Tuning a minibinder against a phage XkdN-like protein

The target is a bacterial protein annotated as phage XkdN-like, and the sequence used here may be just one domain of it.

Target sequence: MEDKYMSIKATVNPAAETTETTETTKEEQIADARENETALLDGLLAAADFKTSEECIKNVVISRNGKDLFSFHIHPLSEEDYNSCRKKFTKFVKSKVQGGIRVPEEVNAVNYRAELIFRATTPEDQVKVWCNKALWKKLDLVTGYEAVNALLMAGEKEAVLSLIDQISGYELSEEDVAKN

The site is mostly helical. It offers hydrophobic side chains such as Phe89, Val127 and Trp136, along with positive charges at Lys88, Lys133 and Lys137. A loop running from Asp140 to Thr143 contributes an acid and the nonpolar Val142, with another acid, Glu146, just beyond it.

The binder is a 71-residue miniprotein that meets this site with its second helix, its third helix and the loop between them.

Starting binder: DLRRRLRRLLRELGGRAPPIPDNPEEFRRLRLAASQAGDPTPEERRILREIFDVIDELEEEWERRQRRRRR

The two are predicted to dock like this:
């Protein structure tokens, strides 16, 4: 399996060791079962709400030569977000063979990756930073992803994308894994 | 006049003309939606520039109307 299984290892762990339990009343057994179900439900609900929580929003600061230039906030991307961004910059290459049509995909990776950063940016910061009106007039921009490409250096784009992947659950740092 | 021009430009770009924006929130939404164009051709870039220019003029017109309503 992939390293992204959130520190879950494919091992055979005892689900519970056989413990010596005192005989409990039926009422105590029902209460214990309700407590366990409540704890599980809380975990399930937390997982369902994780993508929308403010705890998932991170501030990214772009600094060069020890000076902060600008910042923006990012949120996790869903699998559908990644797919839609990729689709947007996929060109069908006509490789037609007699008797059939095959349309191999070619992805503009530079623009696709810039679009991921744009889409991961919160709506407020999309407007303030990437769709900044004065910036667009000075640089002759007409789209948000072009502003990302114009303002971020290649290494900065890679760093931001790595952070987006981390908060989206695709990539975990060794520190996150070690805190098991 | 501006509204007819915007409608024509939007049809040239995407085929269906969305409702013409009439307030700051709608101007902002249209800008953001148009800014999400993927890999525009040179002709599409020209159309987008004109769209943004017309939106700018509509915003200025709207701001002038708001000032005059109170005078």
């Amino acid at each position: 399996m992939e390293d992204k299984y959130m520190s879950i290892k494919a091992t055979v762990n005892p689900a519970a060791e056989t413990t010596e339990t005192t005989e409990t009343t039926k009422e105590e057994q029902i209460a214990d079962a309700r407590e366990n179900e409540t704890a599980l439900l809380d975990g399930l609900l937390a997982a369902a709400d994780f993508k929308t929580s403010e705890e998932c929003i991170k501030n990214v600061v772009i600094s060069r030569n020890g000076k902060d230039l600008f910042s923006f906030h990012i949120h996790p991307l869903s699998e559908e977000d990644y797919n839609s961004c990729r689709k947007k910059f996929t060109k069908f290459v006509k490789s037609k063979v007699q008797g059939g049509i095959r349309v191999p995909e070619e992805v503009n990776a530079v623009n696709y990756r810039a679009e991921l950063i744009f889409r991961a940016t919160t709506p407020e910061d999309q407007v303030k930073v990437w769709c900044n009106k004065a910036l667009w007039k000075k640089l002759d921009l007409v789209t948000g992803y072009e502003a990302v490409n114009a303002l971020l250096m290649a290494g900065e784009k890679e760093a931001v994308l790595s952070l987006i992947d981390q908060i989206s659950g695709y990539e975990l740092s060794e520190e996150d894994v070690a805190k098991n | 006049d501006l509204r007819r021009r915007l409608r024509r430009l939007l049809r040239e770009l995407g085929g269906r003309a969305p409702p013409i924006p009439d307030n700051p929130e709608e101007f902002r939404r249209l800008r953001l939606a148009a800014s999400q164009a993927g890999d525009p051709t040179p002709e599409e870039r020209r159309i987008l520039r004109e769209i943004f220019d017309v939106i700018d003029e509509l915003e200025e017109e709207w701001e002038r109307r708001q000032r005059r309503r109170r005078r």

Every structure and outcome here is a computational prediction, and none comes from an assay. Each mutant is built on the best design so far, the baseline, and compared with it.

1. The Ser35→Asn swap seems to make no difference to predicted binding. In the binder's second helix, Ser35 rests against the target's Trp136 and forms a backbone-to-backbone hydrogen bond with Gly144. Asn leans on Thr143 instead and still bonds to the Gly144 backbone. Elsewhere, binder Arg28 and Leu32 pick up contacts while Phe52 loses touch with target Val142. The gains and losses may simply cancel, and the baseline keeps Ser.

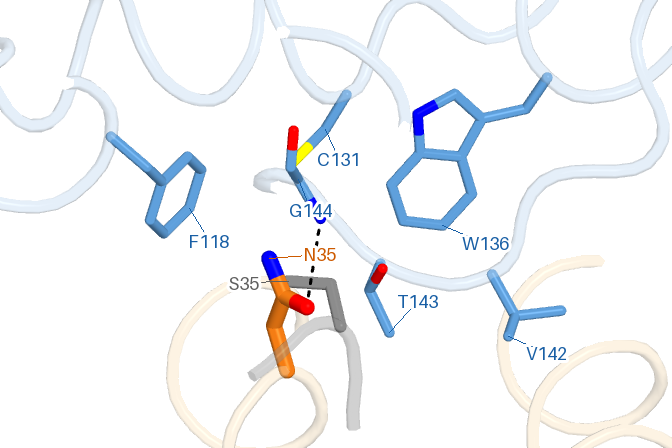
Ser35→Asn near target Trp136, Thr143 and Gly144, with the old side chain in gray, the new one in orange and the target's residues in blue. Throughout, dashed lines are the polar contacts of just the one model drawn; the text counts only contacts that most of the models share.

2. If the binder takes on Phe52→Met, its predicted engagement with the target will likely be preserved. Phe52, in the third helix, lies against both Trp136 and Val142 of the target. Met keeps only Trp136, while binder Arg28 gains a contact with target Val127. A flexible hydrophobic chain can apparently stand in for the ring, but it brings no advantage, so Phe stays.

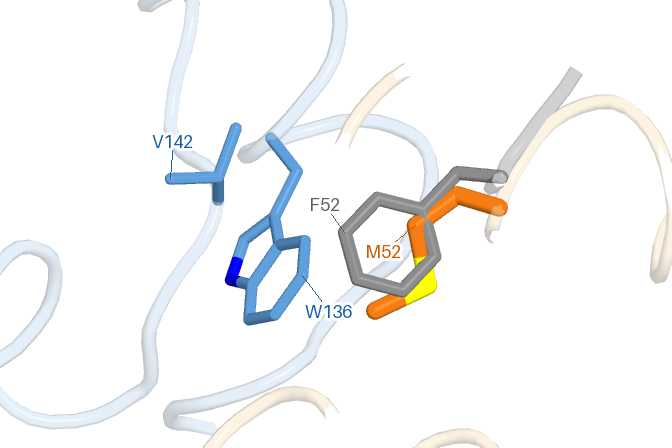
Phe52→Met beside target Trp136 and Val142.

3. For the Leu32→Met mutant, predicted affinity rises relative to the baseline. Leu32, in the second helix, only grazes the target's Phe118, Gln126 and Cys131, whereas Met settles against Phe118 and Gln126. Its longer, unbranched chain probably reaches a surface that Leu falls short of. Binder Asp39 also gains a hydrogen bond to target Asn111, though it loses its salt bridge with Lys91, and the Ser35 bond to Gly144 and the Pro40 contact with Thr143 drop away. Met32 is carried forward.

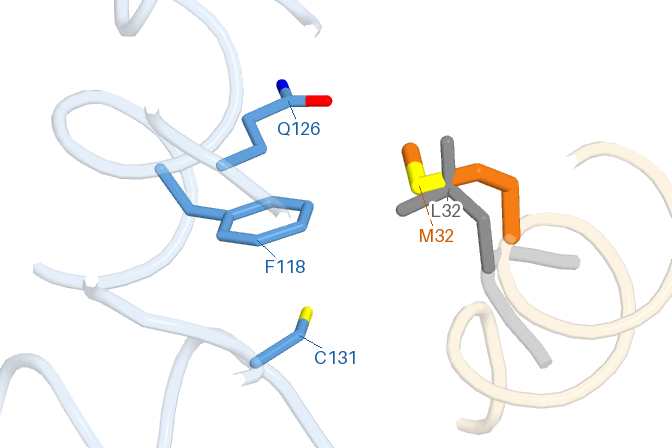
Leu32→Met among target Phe118, Gln126 and Cys131.

4. With Gly38→Asp and Arg49→His together, predicted affinity is sharply down. Gly38, in the binder's loop, sits at the fringe of the target's Lys88, Phe89 and Tyr145, while Arg49, in the third helix, forms a salt bridge with Asp140. The mutant has no reliable docked structure, so there are no new contacts to read. His is shorter than Arg and mostly uncharged, and Asp could strain a loop that relies on glycine's flexibility. Either might be responsible, and neither is kept.

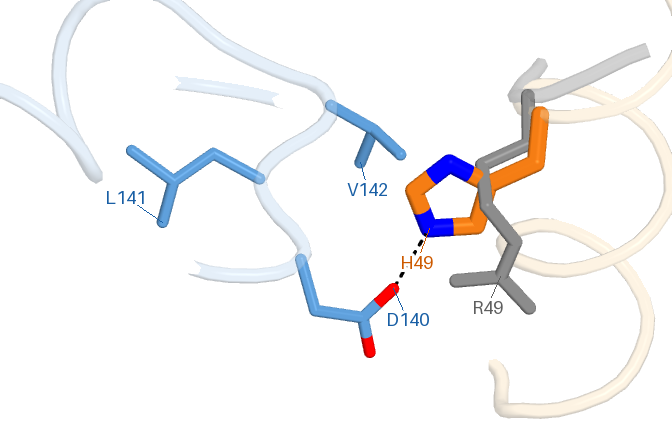
Arg49→His beside target Asp140, Leu141 and Val142.

5. When Arg45→Tyr is modeled, the complex is severely destabilized. Arg45, in the third helix, hydrogen-bonds to the backbone of the target's Asp140, lies along Val142 and forms a salt bridge with Glu146. With Tyr, the binder finds no convincing placement. Arg combines a long, partly nonpolar stem with a charged tip, and a rigid, neutral ring is probably a poor substitute between these acids. The baseline stands.

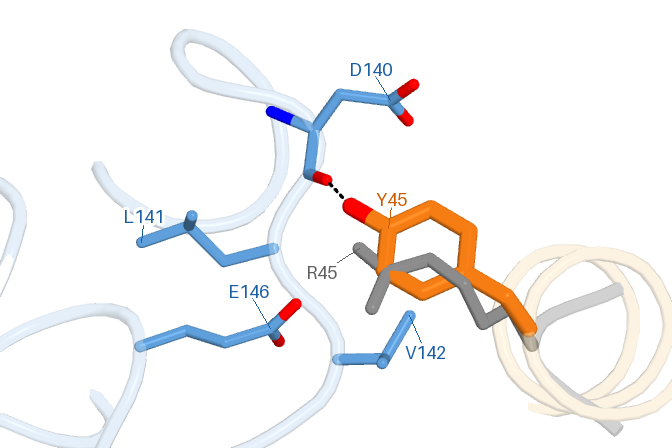
Arg45→Tyr near target Asp140, Val142 and Glu146.

6. After Glu25→Ala and Phe52→Tyr, the modeled interface is plausibly more stable. Position 25, in the second helix, has no lasting contact with the target as either residue. Tyr52 keeps the ring against Trp136 and Val142 and adds a hydrogen bond to the Val142 backbone. Binder Ser35 and Pro40 recover their contacts with Gly144 and Thr143, while Asp39 lets go of Asn111. The new hydroxyl is an appealing explanation, but Ala also favors helices, and this mutant cannot separate the effects. Both swaps join the baseline.

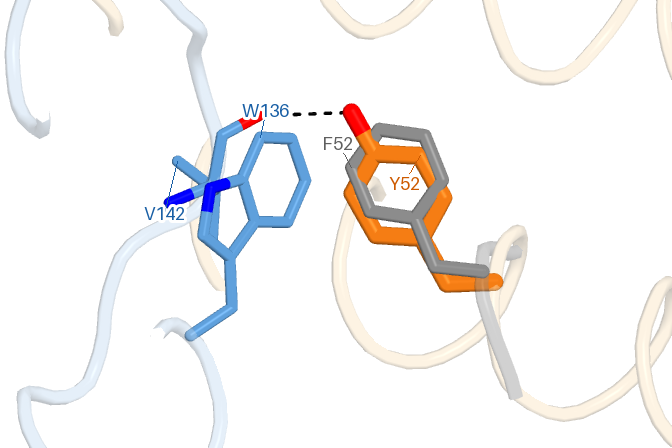
Phe52→Tyr against target Trp136 and Val142.

7. The combination of Ala37→Leu and Tyr52→Lys seems to hurt predicted binding badly. Ala37, in the binder's loop, only brushes the target's Thr143 and Tyr145, while Tyr52 covers Trp136 and Val142. No trustworthy arrangement emerges for the mutant. Lys would put a positive charge on a hydrophobic patch close to the target's Lys137, which could be costly, though Leu may also crowd the loop. Both are dropped.

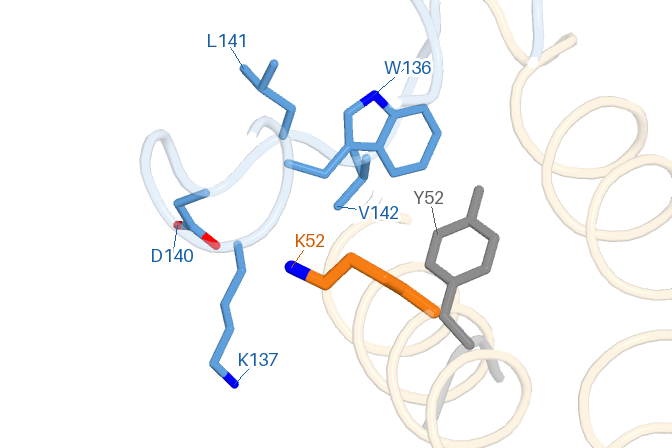
Tyr52→Lys near target Trp136, Lys137 and Val142.

8. If the binder takes on Arg31→Lys and Arg49→Met, its predicted engagement will likely be greatly impaired. Arg31, in the second helix, sits near the like-charged Lys133 of the target, and Lys in its place hardly reaches that residue. Met49 lies against Asp140 and Val142 but cannot form the salt bridge that Arg made with Asp140. Binder Glu59 also loses its salt bridge with Lys133. Nonpolar contact may be poor compensation for lost charge pairing, although neither swap is tested alone. The baseline is unchanged.

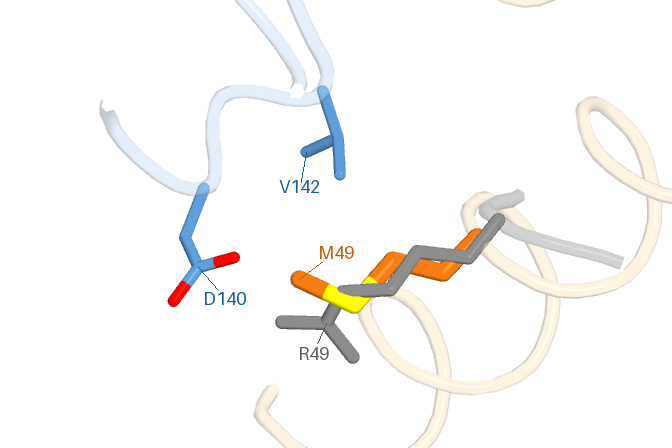
Arg49→Met beside target Asp140 and Val142.

9. For the Ser35→Gly mutant, predicted affinity falls. Ser35 touches the target's Trp136 and bonds to the Gly144 backbone, whereas Gly merely skims Lys88 and Thr143. Binder Met32 and Pro40 lose contact with Val127 and Thr143, and new contacts from Arg28 and Asp39 evidently do not make up the difference. Since Asn was tolerated earlier, the position may just need a modest side chain to fill space and steady the helix. Ser stays.

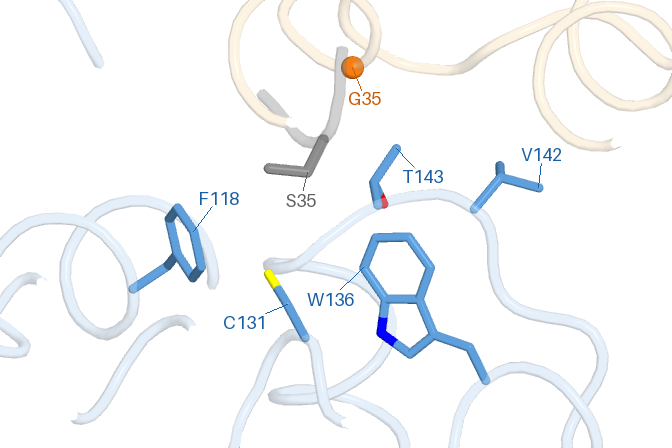
Ser35→Gly near target Trp136, Val142 and Thr143.

10. With Asp56→Ser, predicted affinity is down. Asp56, in the third helix, forms a salt bridge with the target's Lys133, which the short, neutral Ser scarcely reaches. No other contact changes, so the likeliest reading is that this lysine wants a negative partner. The baseline keeps Asp.

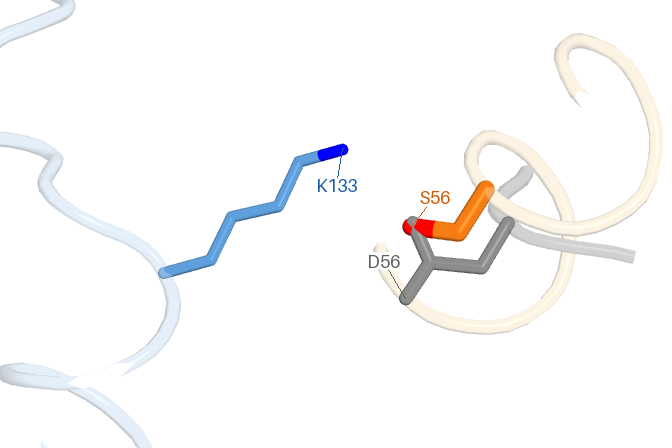
Asp56→Ser opposite target Lys133.

11. When Arg45→Met and Asp53→Ser are modeled, the complex is heavily destabilized. Both positions lie in the third helix, where Asp53 has no regular target contact and Arg45 engages Asp140, Val142 and Glu146. The mutant fails to settle into a credible binding position. Met resembles the stem of Arg but lacks its charged, hydrogen-bonding tip. That makes it the likelier cause, though an effect of Ser53 on the helix cannot be excluded. Neither is adopted.

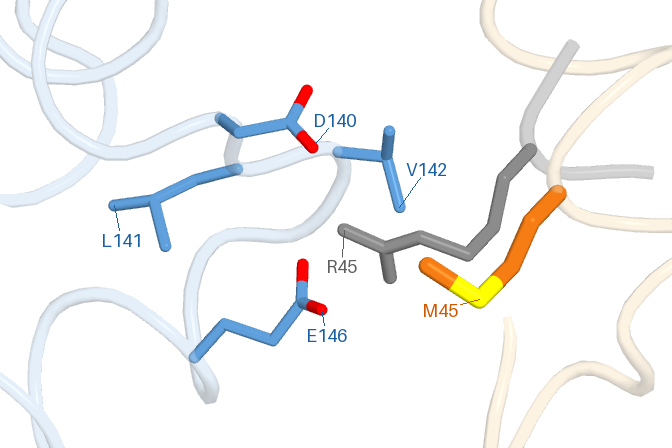
Arg45→Met near target Asp140, Val142 and Glu146.

12. After Arg31→Phe and Arg45→Tyr, the modeled interface is plausibly far less stable. Phe31 leaves the like-charge encounter with the target's Lys133 behind but finds no steady partner. Tyr45 touches Val142 and Glu146 and hydrogen-bonds to both Glu146 and the Asp140 backbone, yet the salt bridge is gone. The binder also shifts: Arg28 now approaches Lys133, Met32 moves from Val127 to Trp136, and Ser35 loses Trp136 and Gly144. Tyr45 fared badly on its own too, suggesting that neutral hydrogen bonds cannot replace Arg here. The baseline holds.

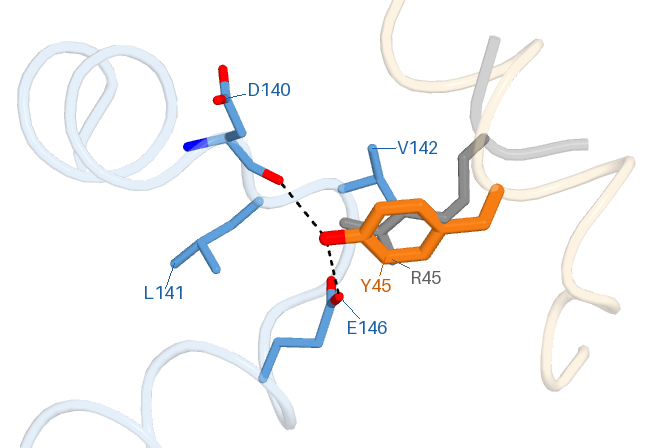
Arg45→Tyr beside target Asp140, Val142 and Glu146.

13. Pairing Arg49→Phe with Asp56→Pro seems to do severe harm to predicted binding. These third-helix residues form salt bridges with the target's Asp140 and Lys133, respectively, and neither replacement carries a charge. Pro also lacks the backbone NH that a helix needs, so it may kink the binder. With no dependable model of the complex, these explanations cannot be told apart. Both swaps are discarded.

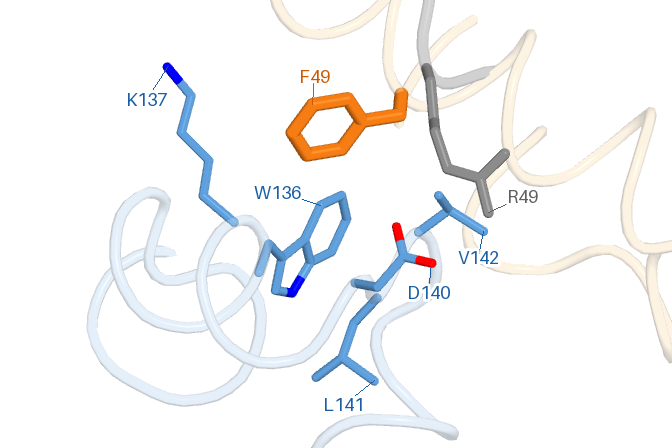
Arg49→Phe near target Trp136, Asp140 and Val142.

14. If the binder takes on Arg45→Asn, its predicted engagement will likely be drastically impaired. The contacts of Arg45 with the target's Asp140, Val142 and Glu146 give way to a complex with no well-defined geometry. Asn can donate hydrogen bonds, but it is short and neutral. Taken with the Tyr and Met mutants, this suggests a need for positive charge on a long side chain. Arg remains.

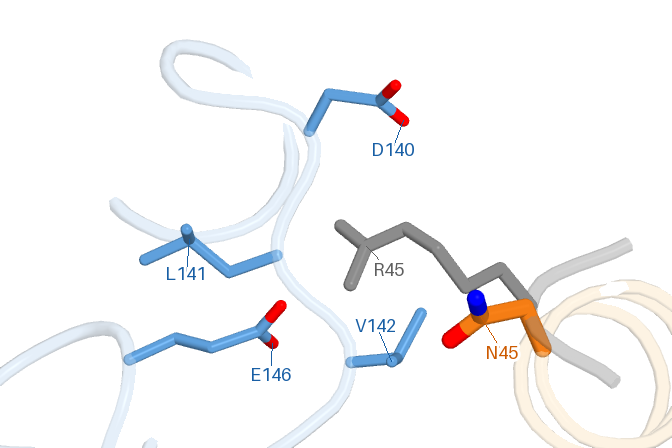
Arg45→Asn near target Asp140, Val142 and Glu146.

15. For the mutant with Arg28→Val and Ala37→Met, predicted affinity rises. In the baseline's second helix, Arg28 has no consistent partner, whereas Val nestles against the target's Val127. Met37, like Ala, only brushes Thr143 and Tyr145, and now Lys88 as well. Binder Asp39 regains Asn111 and Asp56 bridges to Lys137, while Ser35 and Pro40 lose Gly144 and Thr143. A nonpolar partner for Val127 makes chemical sense, but the credit cannot be assigned to either swap alone. Both enter the baseline.

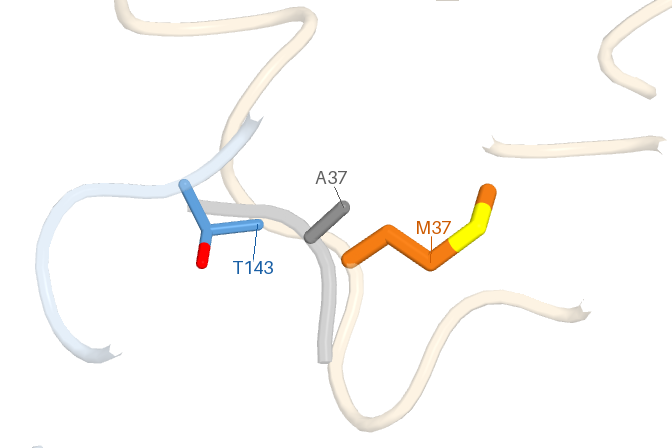
Ala37→Met beside target Thr143.

16. With Met32→Phe and Met37→Glu, predicted affinity is steeply down. Met32, which in this baseline rests on the target's Val127 and Cys131, gives way to a ring lying against Phe118 and Gln126. Glu37 only grazes Lys88 and forms no salt bridge. Binder Ser35 and Asp39 make new hydrogen bonds, but Arg31 loses its contact with Lys133, Ser35 leaves Trp136, and Gln36 loses its bond to Lys88. A rigid ring may displace the second helix, or the added acid may disturb the loop. Neither swap is kept.

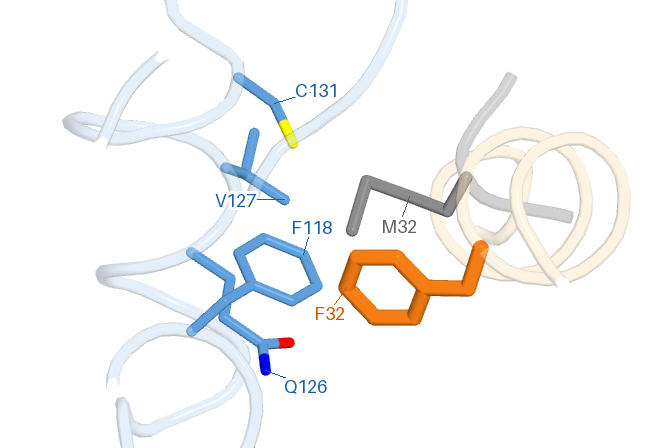
Met32→Phe among target Phe118, Gln126, Val127 and Cys131.

The best design overall is mutant 15, which carries Glu25→Ala, Arg28→Val, Leu32→Met, Ala37→Met and Phe52→Tyr. It is predicted to bind far better than the starting design, with a confidently modeled interface.

Final binder: DLRRRLRRLLRELGGRAPPIPDNPAEFVRLRMAASQMGDPTPEERRILREIYDVIDELEEEWERRQRRRRR

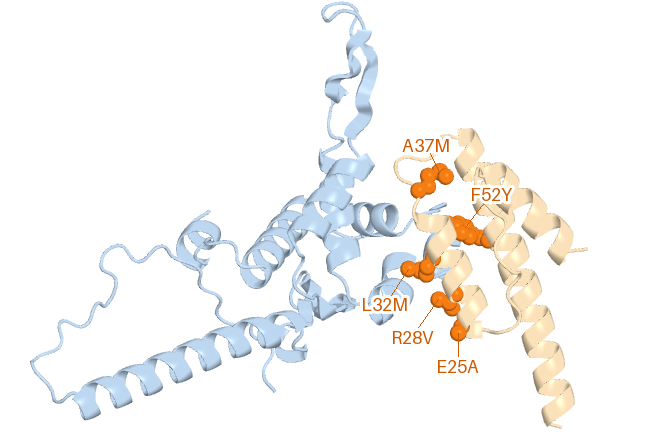
The whole final complex, with the target in pale blue, the binder in pale orange and the side chains that differ from the start as orange spheres.

So what does this target want? On the binder's third helix, the predictions favor matched charges: Arg45 for the target's Glu146 and Asp140 backbone, Arg49 for Asp140, and Asp56 for Lys133 and Lys137, with Glu59 also pairing with Lys133. The evidence is strongest for Arg45 and direct for Asp56, while Arg49 was only ever changed alongside another residue. Among these charges, they favor a hydrophobic side chain at position 52 over Trp136 and Val142. The best design uses Tyr, whose hydroxyl can bond to the target backbone, with Leu48 also covering Val142.

On the second helix, the predictions favor flexible Met at position 32 and a modest polar residue, Ser or Asn, at 35. Val28 against target Val127 and Met37 in the loop are supported only as a pair. Binder Gln36 and Asp39 hold the edge at Lys88, Phe89, Asn111 and Tyr145, though neither was varied.

The predictions argue against neutral replacements for Arg45 or Asp56 and against Gly at 35. With less certainty, because each came with another swap, they also discourage removing Arg49, placing Lys at 52 or Phe at 32, adding acids at 37 or 38, and putting Pro in the third helix.